Shaping a nanobody against the protein component of ribonuclease P

A phenylalanine on a helix of the target offered a binder two things at once: an aromatic ring to pack against and a backbone available for hydrogen bonding. The target was the ribonuclease P protein component from Pseudomonadota, and the binder was a nanobody. All structures and effects on binding described here came from a predictive model, and none was measured.

Target sequence: MSAEDFGFPDLYRLRTPAEYKNVFSNPVKSTDRYFTVLAINSPLPHPRLGLAIAKKAIKKAVARNRIKRTVRESFRLQKQQIVNIDIVVLARGDAANADVQILRKSLERHWLKLVDRCDSCS

Starting nanobody, numbered sequentially rather than by an antibody scheme: QVQLQESGGGLVQPGGSLRLSCAASGGIDSTAMYSWVRQAPGEGREWVSSILPEFGLTFYADSVKGRFTIARDNVKNTLYLLMDSLKSDDTAVYYCAKKADDPDGDEYEHWGQGTQVTVSS

Computed backbone of the complex, before any changes:
Amino acid sequence: MSAEDFGFPDLYRLRTPAEYKNVFSNPVKSTDRYFTVLAINSPLPHPRLGLAIAKKAIKKAVARNRIKRTVRESFRLQKQQIVNIDIVVLARGDAANADVQILRKSLERHWLKLVDRCDSCS
Amino acid sequence: QVQLQESGGGLVQPGGSLRLSCAASGGIDSTAMYSWVRQAPGEGREWVSSILPEFGLTFYADSVKGRFTIARDNVKNTLYLLMDSLKSDDTAVYYCAKKADDPDGDEYEHWGQGTQVTVSS
Repeated sequence: MSAEDFGFPDLYRLRTPAEYKNVFSNPVKSTDRYFTVLAINSPLPHPRLGLAIAKKAIKKAVARNRIKRTVRESFRLQKQQIVNIDIVVLARGDAANADVQILRKSLERHWLKLVDRCDSCS
Repeated sequence: QVQLQESGGGLVQPGGSLRLSCAASGGIDSTAMYSWVRQAPGEGREWVSSILPEFGLTFYADSVKGRFTIARDNVKNTLYLLMDSLKSDDTAVYYCAKKADDPDGDEYEHWGQGTQVTVSS
């Protein structure tokens, strides 16, 4: 499970304000109780992940860090199945106190839904 | 069904300011994303700005960053686009749009009719 195929190098990250901004211009959107997830098609041969875990939504730093770790881990384990999309994950308030397994199941549903729907991404 | 109606467009000189309004008949859905998009004659639609009210996040195209501000009015169920330092290149019809949750994969499901902004050269 720690092989390089499951790593999270900079190649798989949205890093710059411009990369993040592009996702917000015309995304496919998927929302549940815990997350809002936005995606666009990418010309890259692999997916990329960005996080926007705002202090306004999740007030305690410990909770924000737990959520970030959970999202990154879920993405890292699933990136072989996630096609070429750029994704931004926003955490909603209810994610702060949710059990990790509930968050993981939520994220897995989002990944699959976005892959299916992003065939129509422009 | 949500209806969006833009207003506040007009004729202004370069360097001038305008405030566009987007009234949402069903109120502002804090869980949605709202965007301003513009279209100049003979061109495609160009994204201008987005707001995610639940998260307090705003985003801007490079062409308008530092000059335009997207905001919401919690009392009036209205979104605004505050446009300062207007240039002739800003001449366009401006649309307000709401990004739906994804039943059919459509990128914008709810659009206003638009408001004309003309910056005299």

That phenylalanine, target F24, lay against binder L52 and F59, with binder S50 hydrogen bonded to its backbone. Binder D62, D101, E54 and D102 formed salt bridges with target K21, K29, R92 and R117, respectively. Each variant was made from the working design, meaning the best so far, and replaced it only by ranking better.

The first variant was D102->S + E107->Q in CDR3. D102 had paired with target R117, while E107 had only grazed target P27. The pair was computed to be favorable and became the working design. S102 kept little contact with R117, Q107 packed and hydrogen bonded with target N26, and binder D101 gained contact with target S30. The salt bridge thus seemed dispensable, though neither substitution could be credited alone.

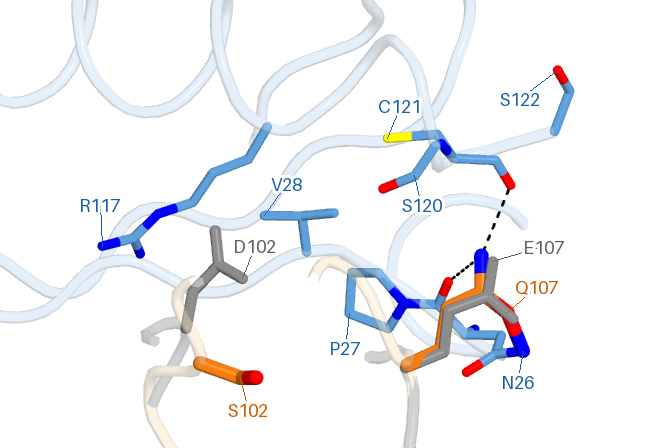
D102->S + E107->Q near target N26, P27 and R117, with old side chains gray, new ones orange and target residues blue. Only one of the repeated predictions is pictured each time, with dashes for its possible hydrogen bonds; the text counts only contacts that most of the models share.

D101->I replaced a CDR3 aspartate that paired with target K29, lay against target S30 and T31, and hydrogen bonded to the latter's side chain and backbone. The variant ranked far worse, and the model could not place it reliably. Isoleucine offers neither charge nor side-chain hydrogen bonds, so it probably removed a polar anchor on this strand.

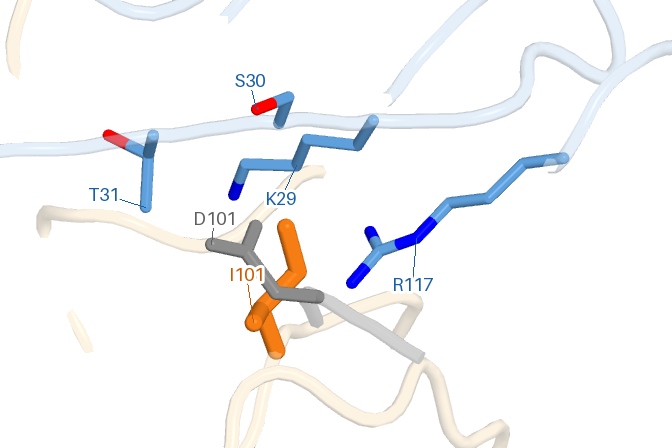
D101->I beside target K29, S30 and T31.

In CDR2, E54->V changed the glutamate that rested on target R92 and formed a salt bridge with it. The modelled interaction got much weaker. No dependable binding arrangement emerged, plausibly because a short, neutral valine could not partner the arginine.

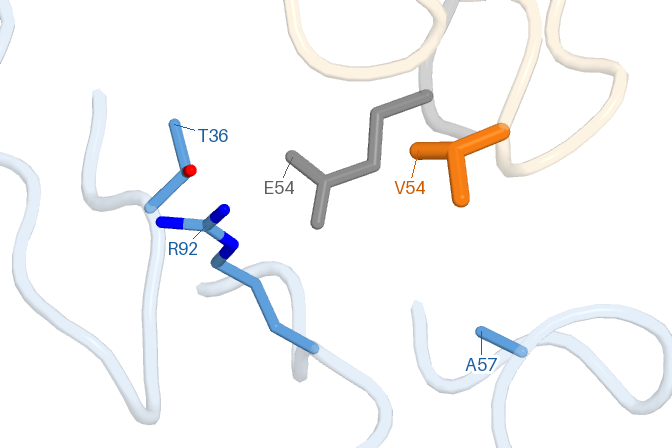
E54->V with target T36, A57 and R92.

S50->D + A100->Q altered the CDR2 serine bonded to the backbone of target F24 and a CDR3 alanine that brushed target K29. The ranking was essentially unchanged, and the pair was not kept. The nanobody sat differently, with D50 forming a salt bridge to K29 and Q100 just reaching target T31. One arrangement had apparently been traded for a comparable one.

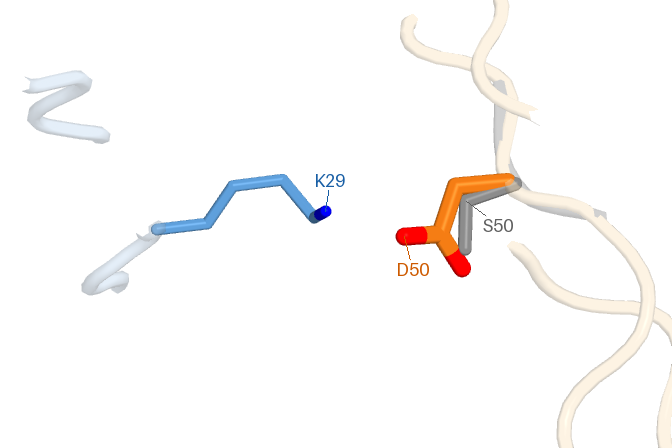
S50->D near target K29, with the old binder laid onto the new pose.

L52->I exchanged the CDR2 leucine lying against target F24 for its isomer. This was computed to be strongly unfavorable, and the binder's placement became uncertain. The two residues are similarly hydrophobic, but isoleucine branches closer to the backbone, which suggested that shape mattered here.

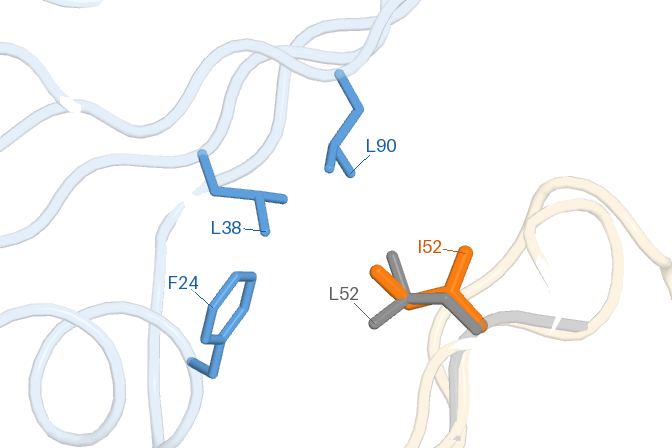
L52->I among target F24, L38 and L90.

L57->Y put an aromatic ring at a CDR2 position that had only skimmed target L90. The variant ranked worse. Y57 packed against target A54 and L90, but binder S50 lost its bond to target F24, and binder Y108 lost its packing with target N26. Accommodating the ring may have shifted the rest of the interface.

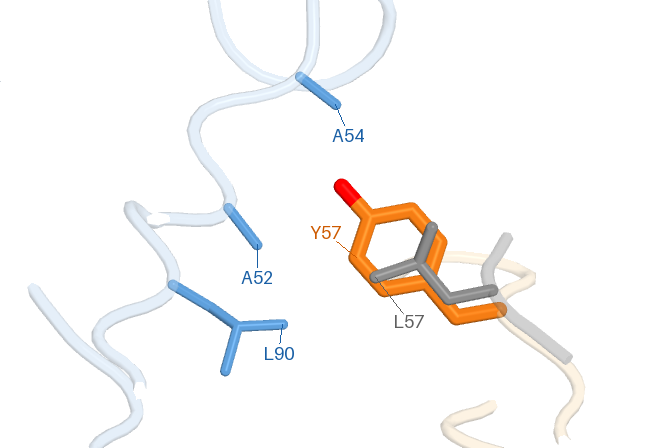
L57->Y near target A52, A54 and L90.

S102->W enlarged a CDR3 serine that had little contact with target R117. The modelled interaction got weaker. The nanobody adopted another orientation, with W102 against target Y20 and F24. The large ring probably drew the loop toward this aromatic patch at the expense of the earlier fit.

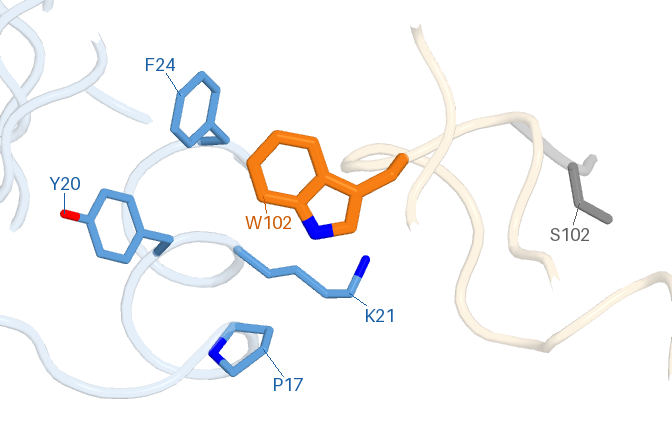
S102->W with target Y20, K21 and F24, the old binder overlaid on the new pose.

One position along, P103->W replaced a proline that also lay at the fringe of target R117. It was computed to be unfavorable. W103 packed against target V28, R117 and C118, but binder T31 lost its backbone hydrogen bond to target K29. Binder D101 also lost its packing with target S30 and its bond to the backbone of target T31. The added bulk seemed to loosen the hold on the strand.

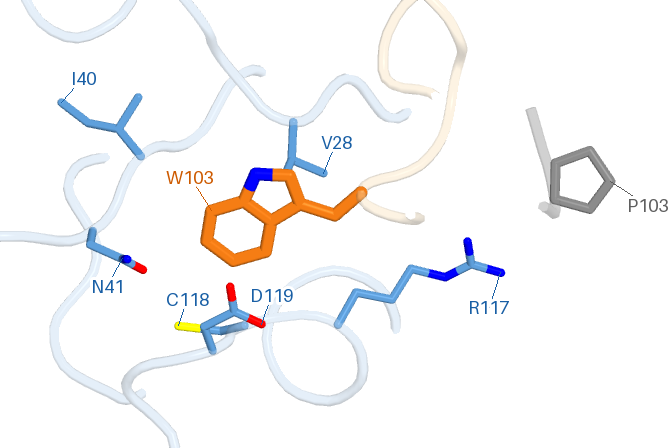
P103->W near target V28, R117 and C118, the old binder overlaid on the new pose.

F55->G + D101->S changed the CDR2 ring that lay across target T36, L90 and R92, along with the aspartate that engaged target K29, S30 and T31. The variant ranked far worse and had no reliable docking position. Hydrophobic packing and a charge pair were removed together, so their shares of the loss could not be separated.

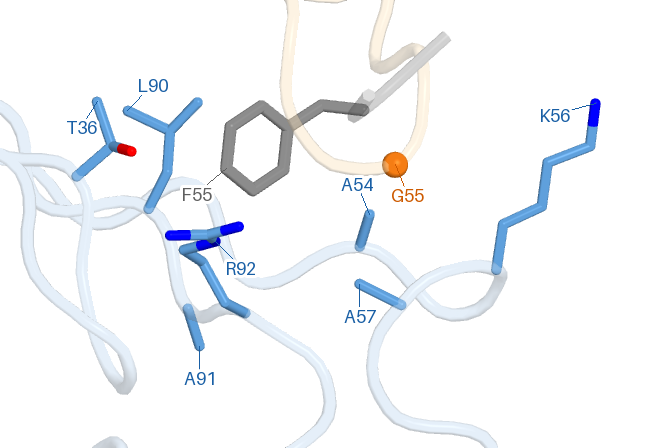
F55->G with target T36, L90 and R92.

E54->D + F55->I shortened the acid paired with target R92 and made the residue against target T36, L90 and R92 aliphatic. The modelled interaction became much weaker. D54 kept the salt bridge without the packing, and I55 no longer reached T36. Binder S50 and L52 lost their contacts with target F24, and binder Y108 its packing with target N26. Preserving charge and hydrophobicity was apparently insufficient without the original reach or shape.

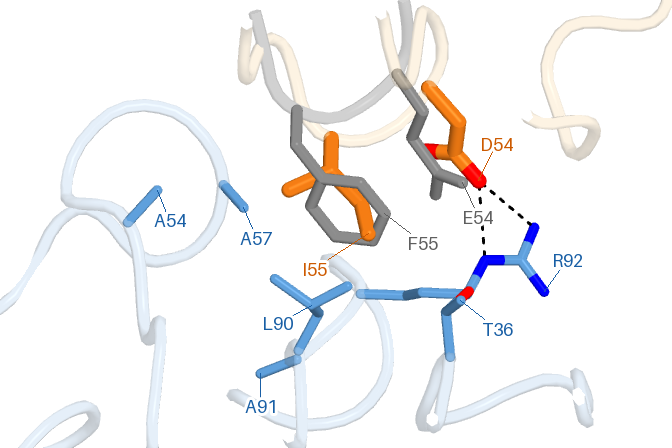
E54->D + F55->I beside target T36, L90 and R92.

L57->K placed a long, positive side chain where leucine had brushed target L90. The result was computed to be unfavorable. K57 packed against L90, while binder Y108 lost a hydrogen bond to the backbone of target S25. As with tyrosine, closer contact here seemed to carry a cost elsewhere.

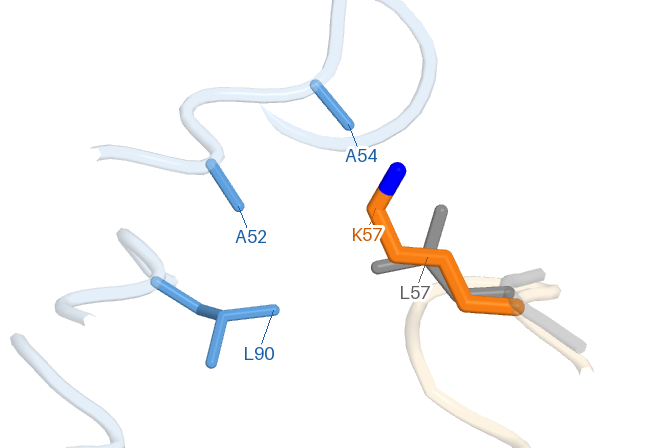
L57->K near target A52, A54 and L90.

F59->Y added a hydroxyl to the CDR2 ring resting on target F24. This variant ranked better and became the working design. Y59 retained F24 and also packed against target K21. The backbone of binder G105 gained a hydrogen bond to target R117, while binder Y108 let go of target S25 and N26. Tyrosine probably helped by extending the contact while preserving the aromatic fit.

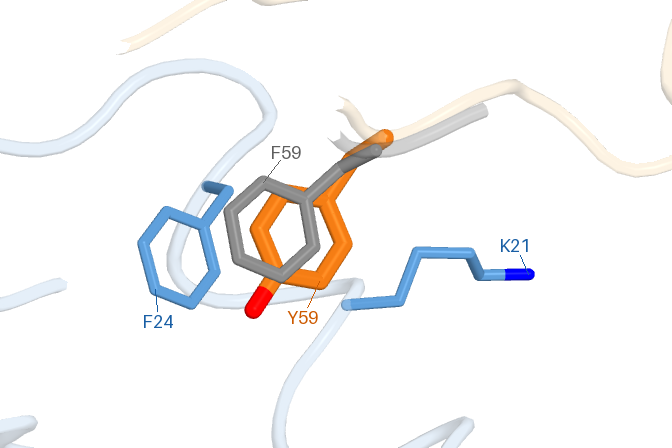
F59->Y beside target K21 and F24.

In CDR3, K99->L replaced a lysine that packed against target N26 and P27 and hydrogen bonded to N26 and the P27 backbone. The modelled interaction weakened. L99 lay against target P27 and K29, and binder P103 and Q107 gained hydrogen bonds. However, binder T31 lost its bond to target K29, and binder D101 its bond to the backbone of target T31. This target loop appeared to favor a hydrogen bond donor over packing alone.

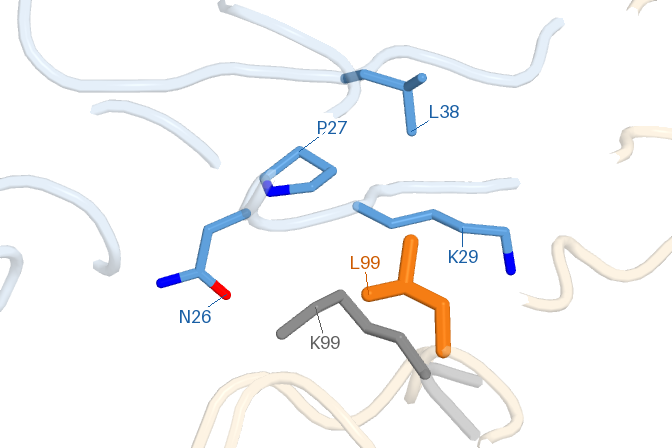
K99->L with target N26, P27 and K29.

Y108->S changed a CDR3 tyrosine that by then had no consistent contact with the target. The substitution was computed to be favorable and was carried forward. S108 had no consistent contact either, but binder Q107 now packed against target R117. A smaller neighbor may have let the loop settle, although contacts at position 108 itself did not explain the gain.

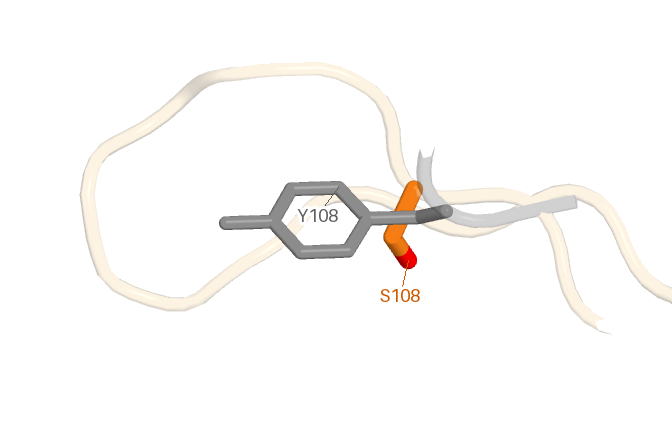
Y108->S, with no target residue close enough to be drawn.

D101->Y put an aromatic side chain in place of the aspartate that paired with target K29 and contacted target S30 and T31. It ranked far worse, and the model found no trustworthy placement. A hydroxyl on a bulky ring was apparently no replacement for a compact carboxylate.

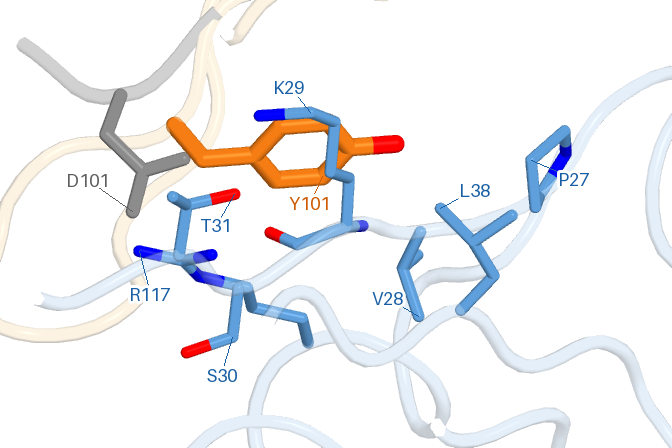
D101->Y near target K29, S30 and T31, with the variant laid onto the earlier design's pose.

L52->F enlarged the leucine against target F24. The modelled interaction got much weaker. F52 still touched F24 and also reached target L38, but binder framework residue W47 lost its own packing with F24. Together with the isoleucine result, this suggested a space closely fitted to leucine.

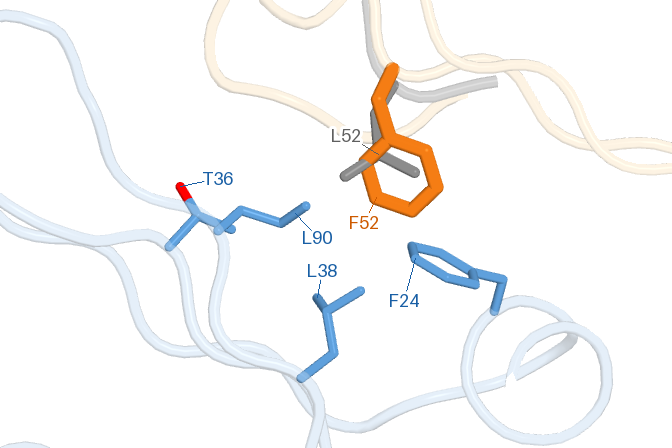
L52->F among target F24, L38 and L90.

D106->S removed a CDR3 charge that only grazed target R117. It was computed to be about neutral and was not kept. S106 made equally faint contact, so this side chain probably contributed little.

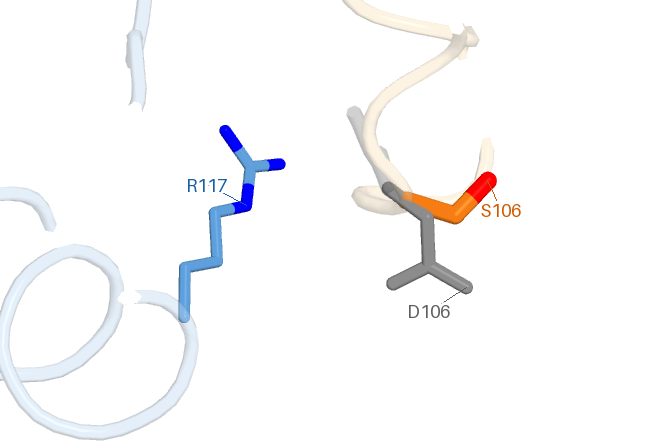
D106->S near target R117.

M33->L + D101->H changed the CDR1 methionine resting on target P27 and the aspartate engaging target K29, S30 and T31. The variant ranked worse. L33 kept the P27 contact and binder L52 gained one with target L90, but H101 only packed against target T31. Losing the salt bridge and backbone hydrogen bond was the likely cause, in line with the other substitutions at 101, though an effect of L33 could not be excluded.

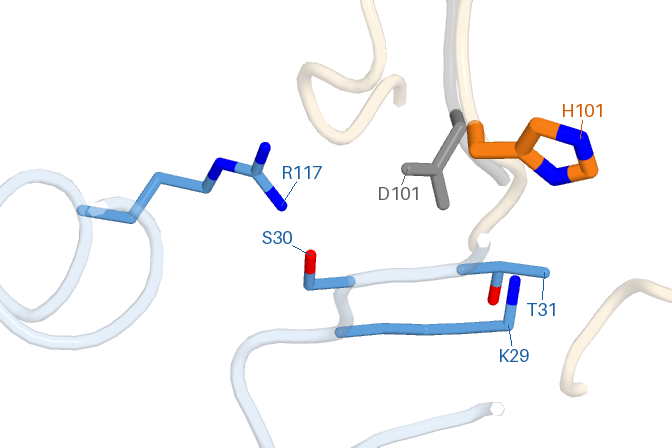
D101->H beside target K29, S30 and T31.

The best design overall carried F59->Y + D102->S + E107->Q + Y108->S. It ranked far better than the start, and its interface was predicted with confidence.

Final sequence: QVQLQESGGGLVQPGGSLRLSCAASGGIDSTAMYSWVRQAPGEGREWVSSILPEFGLTYYADSVKGRFTIARDNVKNTLYLLMDSLKSDDTAVYYCAKKADSPDGDQSEHWGQGTQVTVSS

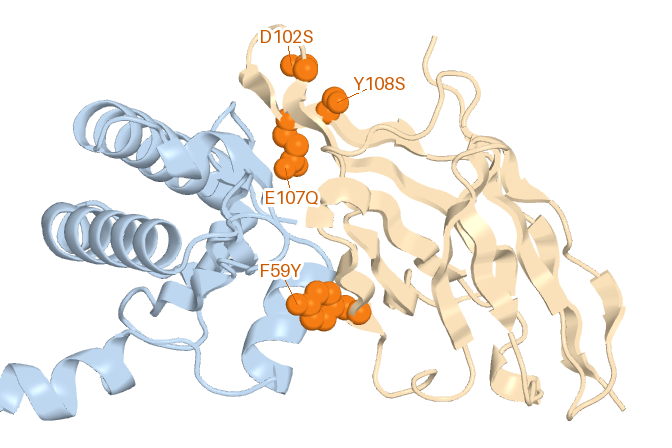
The whole final complex, with the target pale blue, the binder pale orange and side chains that differ from the start as orange spheres.

The predictions favored a closely fitted hydrophobic center around target F24, built from binder W47, leucine at 52 and tyrosine at 59, with S50 bonding to the target backbone. Beside it, they favored a long acid at binder 54 to pair with target R92 and an aromatic ring at 55 to cover target T36, L90 and R92. In CDR3, they favored lysine at 99 to donate hydrogen bonds to target N26 and P27, and aspartate at 101 to hold target K29 through T31. Serines suited binder positions 102 and 108, while Q107 ended against target V28 and R117, bonded to the backbone of target K29.

The predictions argued against removing the acids at binder 54 and 101, reshaping L52, lengthening the side chain at 57, or placing tryptophan at 102 or 103. Added local packing was repeatedly disfavored when it came with a poorer hold on target F24 or the neighboring strand.